The surface this nanobody covers on its target, a PadR family DNA-binding transcriptional regulator from Eubacteriales, is a patch of strands and a connecting loop, with a helix at its edge.

Target: MEAKLVTEMSRGYLQLIVLELLDEPIHGYGLLKKLREIGYDSVEANTLYPLLCRFEKNDWAQSQWLLTEGQPQKQYKITETGSEIRRQLNYLWEQQCEIMKKVKGRLDD

Starting nanobody: QVQLQESGGGLVQAGGSLRLSCAASGNIRSVVTMGWYRQAPGKERELVAGIHENGTTEYADSVKGRFTISRDNAKNTVYLQMNSLKPEDTAVYYCAVIVEDRVRSYAANYYWGQGTQVTVSS

Backbone model:
Amino acid sequence: MEAKLVTEMSRGYLQLIVLELLDEPIHGYGLLKKLREIGYDSVEANTLYPLLCRFEKNDWAQSQWLLTEGQPQKQYKITETGSEIRRQLNYLWEQQCEIMKKVKGRLDD
Amino acid sequence: QVQLQESGGGLVQAGGSLRLSCAASGNIRSVVTMGWYRQAPGKERELVAGIHENGTTEYADSVKGRFTISRDNAKNTVYLQMNSLKPEDTAVYYCAVIVEDRVRSYAANYYWGQGTQVTVSS
Repeated sequence: MEAKLVTEMSRGYLQLIVLELLDEPIHGYGLLKKLREIGYDSVEANTLYPLLCRFEKNDWAQSQWLLTEGQPQKQYKITETGSEIRRQLNYLWEQQCEIMKKVKGRLDD
Repeated sequence: QVQLQESGGGLVQAGGSLRLSCAASGNIRSVVTMGWYRQAPGKERELVAGIHENGTTEYADSVKGRFTISRDNAKNTVYLQMNSLKPEDTAVYYCAVIVEDRVRSYAANYYWGQGTQVTVSS
């Protein structure tokens, strides 16, 4: 398996996917669970949490500790700035899909 | 390594008021969230109110409009102003803080006070 290539190809898309999952408040374990459910089961805490840290530094996400009866849980939610970035990333994703269609159509010719 | 000092509990008549204080000391640089829980005899501990670093607050439905939480970040002290007290508010009130891990900001621990008794008589 070419795990390095899978990682390289998915890196930009992982950022967009995580921003989509932050539309509602969610903690890190919940994010890992949702990523696993959609087929990103190779994403672990050591990949996800540095990404979330970068989102916070860029003001794309914000976090808050949830007061619970159990272990403390840090919830993340997309910010207004993050929502604007998400819109831009969705547009770029659509453009990349169109570019790939053009490339494949030219090559299939 | 965080110590919590609670004060302000006691006996009060229904309709009365009390103000609880809780000061955090020790290794407090990573205290991010402070709050109050309560436990009545035979019941589970429940969140009463919480306040975050950015000033946002949470309240149990049973205390909304009657209780006000506030925080002095310079003193690492949280206050609970309890107005219009009812006999149902009788409980041991516990101060709680969340201390964030210095290295891994996604990890944290609770630290709890020993509790202060609030008794509301009819």

Numbering is sequential along each chain, with no antibody scheme. Target Q64, W65, L66 and K74 lie in strands, L67, T68, E69 and P72 in the loop, and Y49 in the helix. All structures and binding effects here are computed, not measured, and may be mistaken. Each variant is built on the incumbent, the best design so far, and every mutation is in the binder.

## Variant 1

Q: What does T56D/Y110S do? T56 in CDR2 grazes target Q64, while Y110 in CDR3 rests on target P72 and hydrogen-bonds to the target's T68 backbone.

A: Predicted affinity is higher, making this the incumbent. D56 hydrogen-bonds to target Q64, S110 keeps only the proline contact, and framework Y37 gains a bond to the target's L67 backbone. Aspartate suits a glutamine's amide, but either mutation could be responsible.

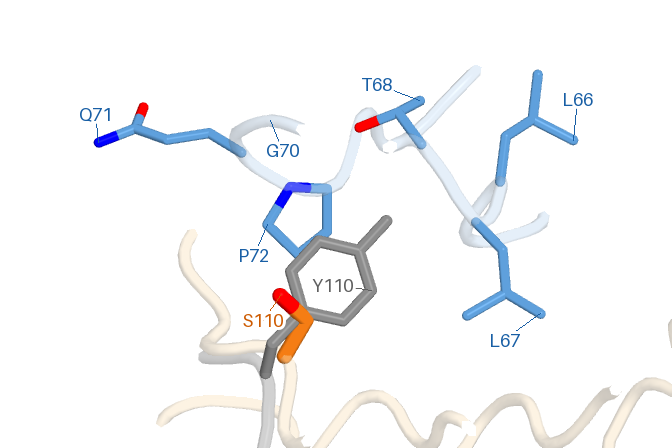
Y110S beside target T68 and P72, with the old side chain gray, the new one orange and target residues blue. Only one of the repeated predictions is pictured each time, with dashes for its possible hydrogen bonds; the text counts only contacts that most of the models share.

## Variant 2

Q: D56 bonds to target Q64, and A107 in CDR3 only brushes target W65. How does D56S/A107W fare?

A: Computed binding is about level, so the incumbent stays. Serine keeps the bond, W107 skims target W65 and Q71, and binder R45 gains a salt bridge to target E69. The added ring apparently finds little to cover.

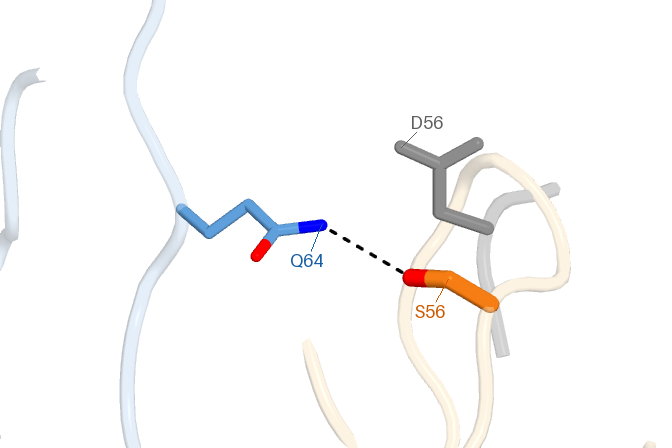
D56S next to target Q64.

## Variant 3

Q: What about G35K/S110N, which changes a CDR1 glycine lightly touching target L67 and the serine against target P72?

A: It is predicted to bind far more weakly, and no reliable bound structure emerges. A long, charged lysine may not fit beside the target's leucine, though asparagine could share the blame.

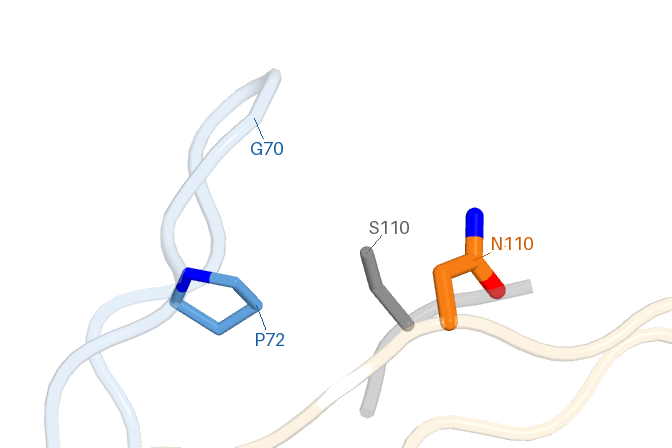
S110N near target G70 and P72.

## Variant 4

Q: In CDR3, A96 grazes target L67 and Y106 leans on target Y49. What follows from A96Y/Y106V?

A: Computed binding goes down, and the binding mode is uncertain. Tyrosine may crowd the alanine's site, or valine may be too short to reach the helix.

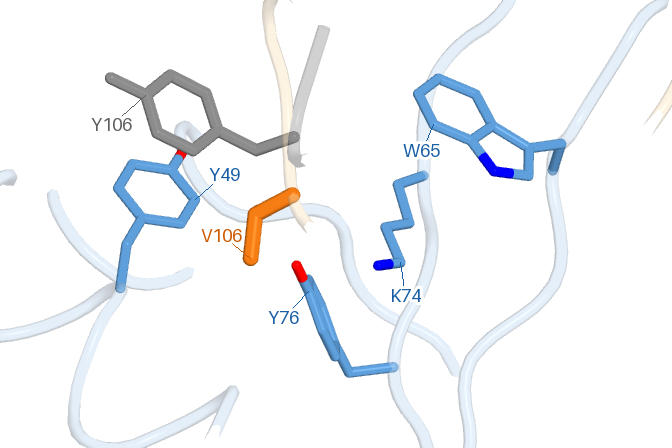
Y106V with target Y49, W65, K74 and Y76.

## Variant 5

Q: I98Q/A108M alters two CDR3 residues lying against target W65 and P72, with I98 also reaching target L67. What happens?

A: Predicted affinity is much lower, with no trustworthy pose. Burying a polar glutamine among nonpolar groups would plausibly be costly, and methionine may be too bulky for its slot.

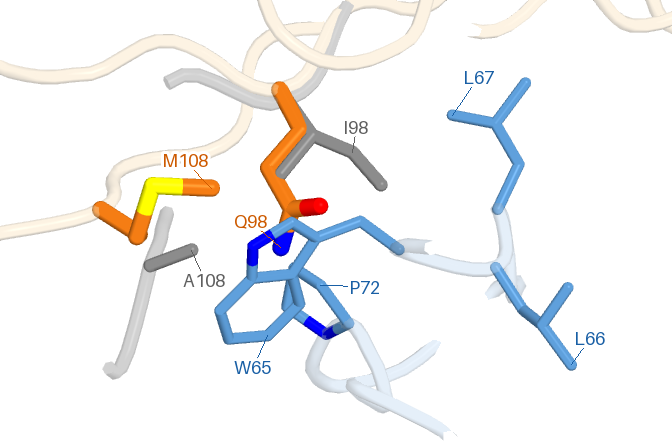
I98Q/A108M laid onto the earlier design's pose, by target W65, L67 and P72.

## Variant 6

Q: How does E100Q/N109T compare? In CDR3, E100 packs against and hydrogen-bonds to target W65 and forms a salt bridge with target K74, while N109 skims target P72.

A: It performs about like the incumbent in silico. Q100 keeps both tryptophan contacts without the salt bridge, T109 stays peripheral, and binder Y37 loses its bond to target L67. The charge pair seems dispensable.

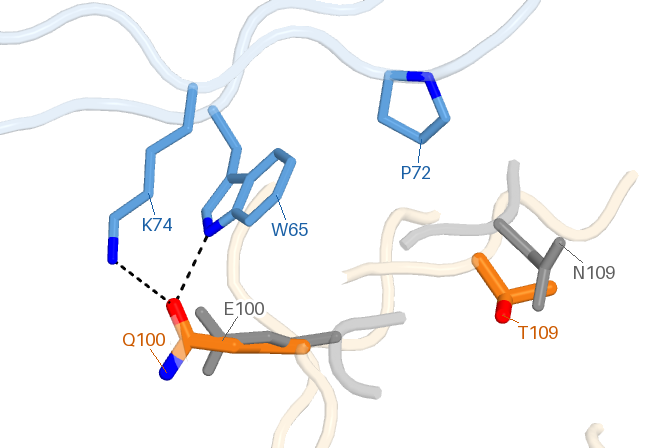
E100Q/N109T with target W65, P72 and K74.

## Variant 7

Q: And E100Q/Y106L, replacing the glutamate on target W65 and K74 along with the tyrosine on target Y49?

A: Predicted affinity hardly moves, and neither mutation is kept. Q100 now only grazes the tryptophan, L106 still meets target Y49, and binder Y37 gains contact with target E69. Position 106 apparently does not require an aromatic ring.

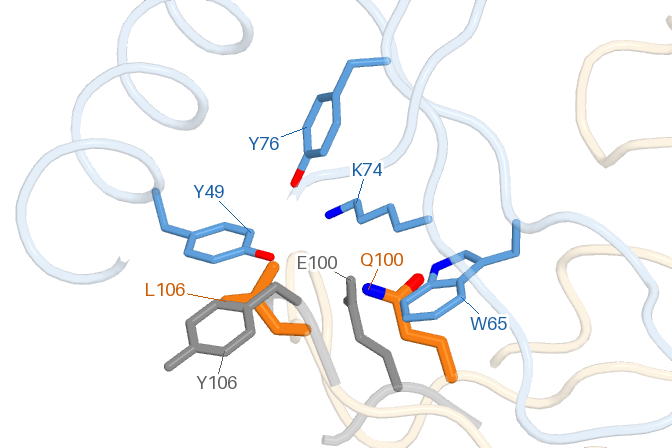
E100Q/Y106L among target Y49, W65 and K74.

## Variant 8

Q: T33 in CDR1 sits against target W65 and L67 and bonds to that tryptophan's backbone, while Y106 touches target Y49. What does T33S/Y106F do?

A: The pair is expected to hurt, and its placement is unresolved. Serine lacks threonine's methyl group, which may cost packing, but the tyrosine's lost hydroxyl could matter too.

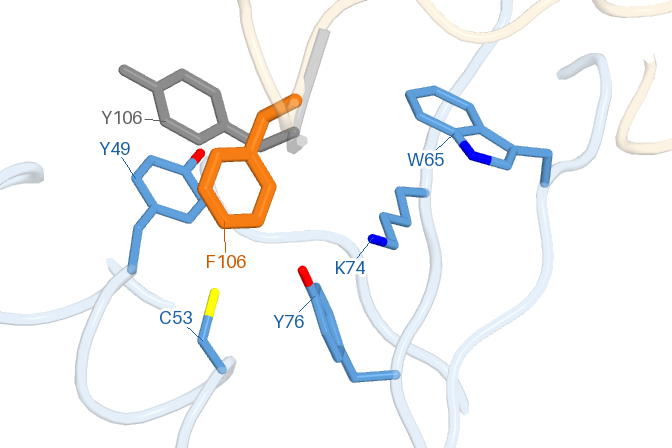
Y106F near target Y49, C53 and Y76.

## Variant 9

Q: What comes of E58D/S105L? E58 in CDR2 brushes target Q64 and L66, and the backbone of S105 in CDR3 hydrogen-bonds to target K74.

A: Computed binding is essentially unchanged, leaving the incumbent in place. D58 has no lasting contact, and L105 merely grazes the lysine. That backbone bond seems to contribute little.

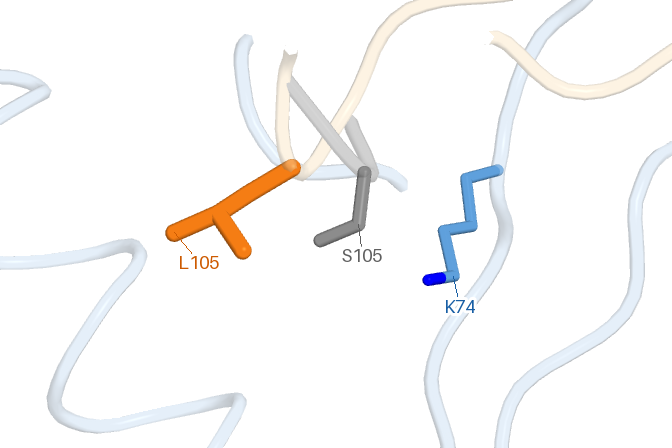
S105L beside target K74.

## Variant 10

Q: V32 in CDR1 rests on target W65, and D56 bonds to target Q64. How does V32I/D56L do?

A: It underperforms badly in silico, giving no dependable complex. Leucine's side chain cannot hydrogen-bond to glutamine, and isoleucine's extra carbon may crowd the tryptophan.

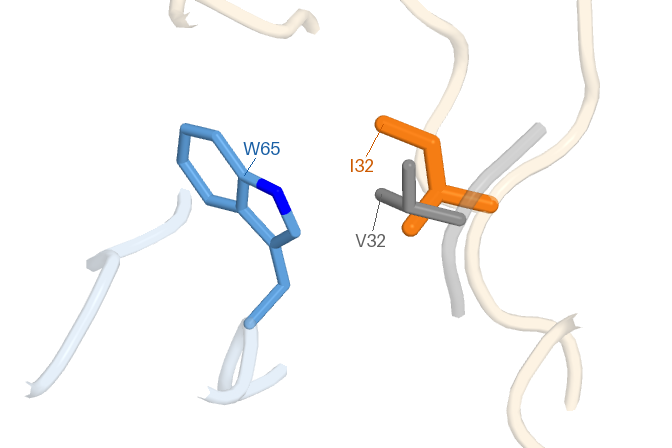
V32I against target W65.

## Variant 11

Q: T33G/N54I swaps the threonine on target W65 and L67 and a CDR2 asparagine just touching target Q64. What is the effect?

A: Computed binding goes down sharply, and the contacts cannot be assigned. Glycine removes a packing side chain and may loosen CDR1, although isoleucine's part is unknown.

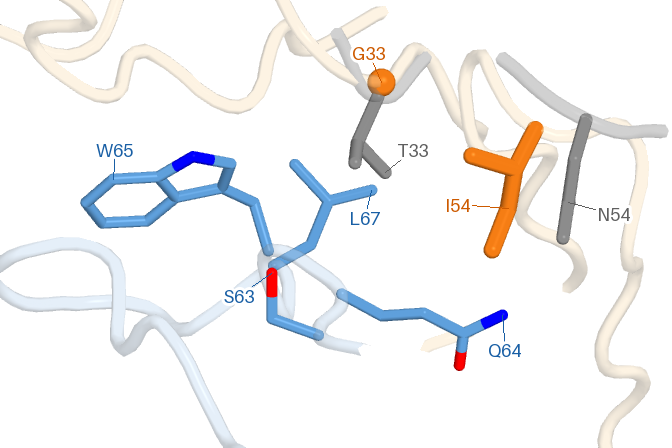
T33G/N54I overlaid on the earlier design's pose, with target Q64, W65 and L67.

## Variant 12

Q: M34 in CDR1 has slight contact with target L67, and S110 meets target P72. What about M34G/S110W?

A: This variant is predicted to bind much more weakly, with no settled pose. Methionine here usually points into a nanobody's core, so glycine may destabilize the fold. Tryptophan may also crowd the target loop.

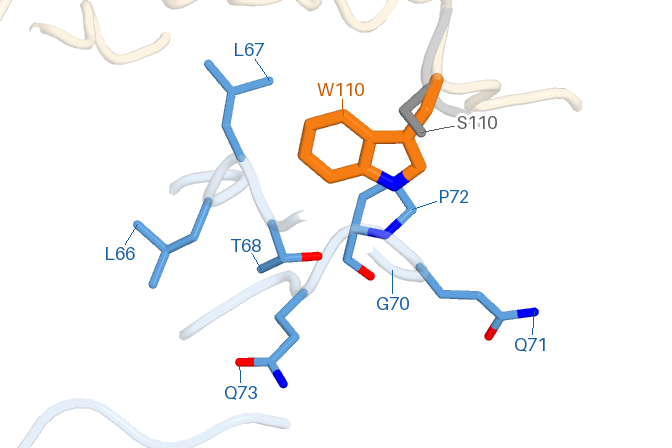
S110W placed on the earlier design's pose, near target T68, G70 and P72.

## Variant 13

Q: How does S105V/S110D fare, changing the serines that contact target K74 and P72, respectively?

A: Predicted affinity is far lower, and the complex is poorly defined. Since leucine is tolerated at 105, suspicion falls on putting a charge beside the proline, though branched valine could also distort CDR3.

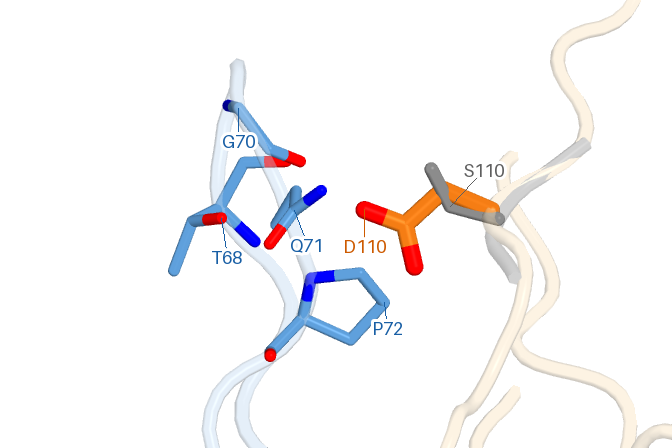
S110D on the earlier design's pose, alongside target T68, G70, Q71 and P72.

## Variant 14

Q: I98 nestles among target W65, L67 and P72, and Y106 lies on target Y49. What does I98M/Y106V bring?

A: It is expected to hurt greatly, and no convincing pose appears. Flexible methionine may fill the site less well than isoleucine, but Y106V also features in an earlier loss.

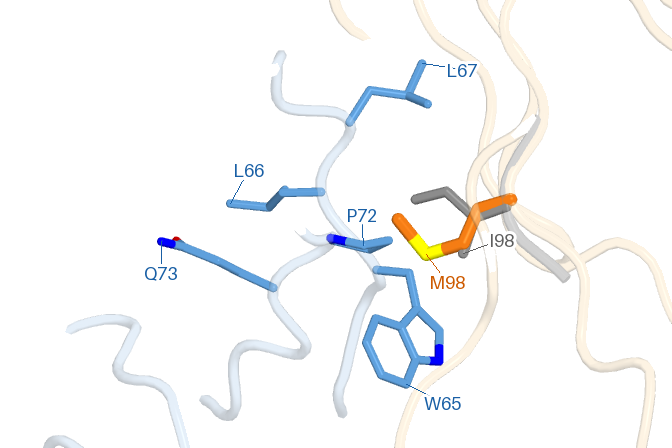
I98M amid target W65, L66, L67 and P72.

## Variant 15

Q: What happens with V32L/G35H, where the valine contacts target W65 and the glycine brushes target L67?

A: Computed binding goes down steeply, leaving the geometry uncertain. Both mutations add bulk, and together with the earlier variants at these positions, this suggests CDR1 has little spare room.

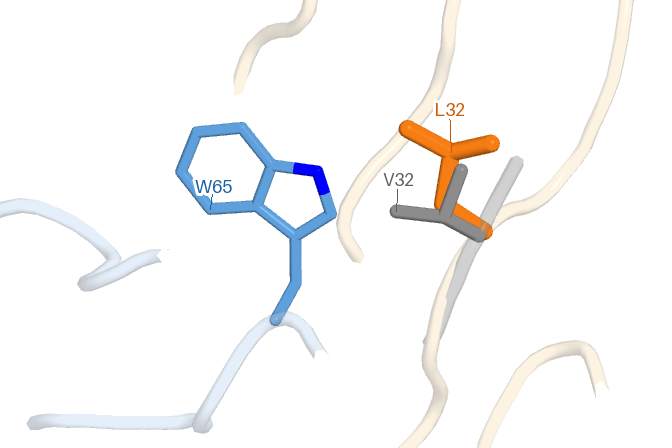
V32L superimposed on the earlier design's pose, next to target W65.

## Variant 16

Q: E58 skims target Q64 and L66, and S110 sits on target P72. How does E58R/S110L compare?

A: It outperforms the incumbent in silico and replaces it. R58 lies against target L66 and L110 against the proline. Framework L47 gains a backbone hydrogen bond to target E69, while binder Y37 loses its bond to target L67. Arginine's long carbon stem and leucine both plausibly suit nonpolar partners.

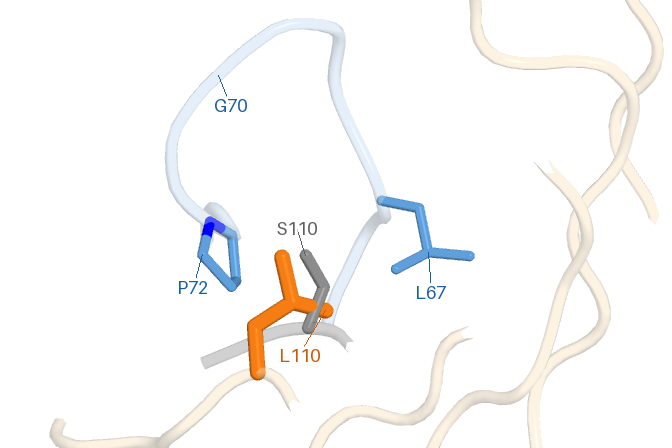
S110L with target L67, G70 and P72.

## Variant 17

Q: What does H52T/A107L do? H52 in CDR2 rests against target Q64, and A107 grazes target W65.

A: It is predicted to bind more tightly and becomes the incumbent. Both positions keep their contacts. Binder T33 gains packing with target W65 and binder L47 with target T68, while binder D56 loses its bond to target Q64. The smaller threonine may let the surfaces settle closer, but neither mutation is tested alone.

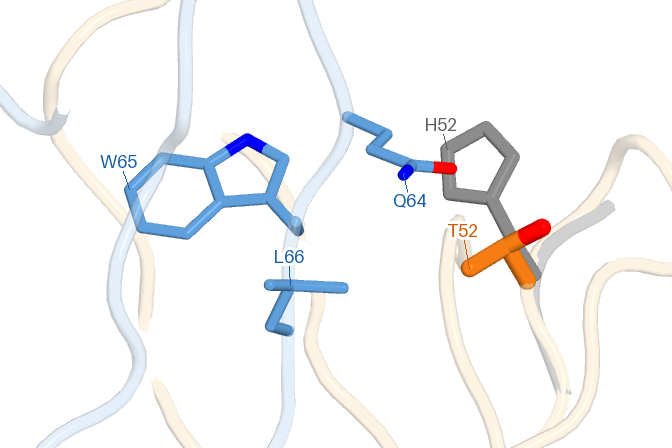
H52T by target Q64, W65 and L66.

## Variant 18

Q: R58 contacts target L66, and I98 now touches target W65, L66, L67 and P72. What follows from R58L/I98L?

A: Predicted affinity is lower, so the incumbent stands. L58 only brushes target L67, and L98 keeps the tryptophan and proline but loses both target leucines. Reach and shape seem to matter beyond hydrophobicity alone.

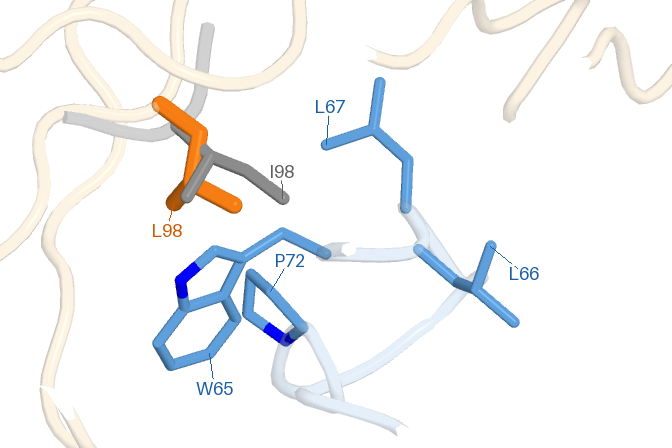
I98L among target W65, L66, L67 and P72.

## What this target wants

The best design is variant 17, which carries H52T/T56D/E58R/A107L/Y110L. Its predicted affinity is far higher than the starting design's, and its interface is modelled with moderate confidence.

Final nanobody: QVQLQESGGGLVQAGGSLRLSCAASGNIRSVVTMGWYRQAPGKERELVAGITENGDTRYADSVKGRFTISRDNAKNTVYLQMNSLKPEDTAVYYCAVIVEDRVRSYLANLYWGQGTQVTVSS

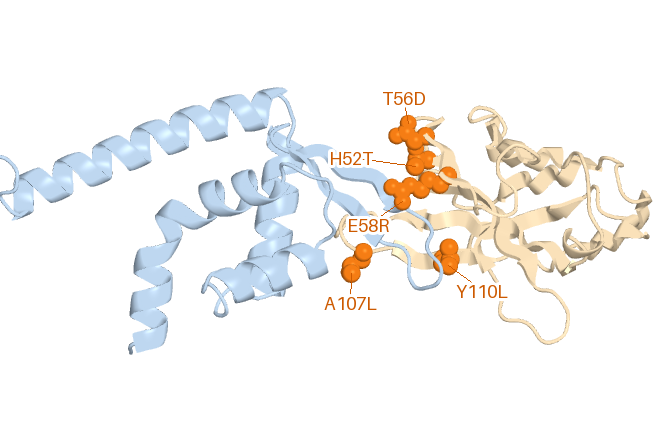
The final complex, with the target pale blue, the binder pale orange and side chains changed from the start as orange spheres.

The predictions favor a close, largely nonpolar fit around target W65, L66, L67 and P72. On the binder, that means branched V32, T33 and I98, a small A108, and framework Y37 and L47 along the target loop, with T33 and Y37 also hydrogen-bonding to the target's backbone. Around this center they favor leucine at 110, a long arginine at 58 and a compact threonine at 52, though each arrives paired with another mutation.

The edges look more forgiving: binder position 56 accepts aspartate or serine, 106 accepts tyrosine or leucine, and the salt bridge to target K74 appears optional. With the same caution about paired mutations, the predictions argue against enlarging binder positions 32 and 35, trimming 33 or 34, replacing I98, or putting asparagine, aspartate or tryptophan at 110.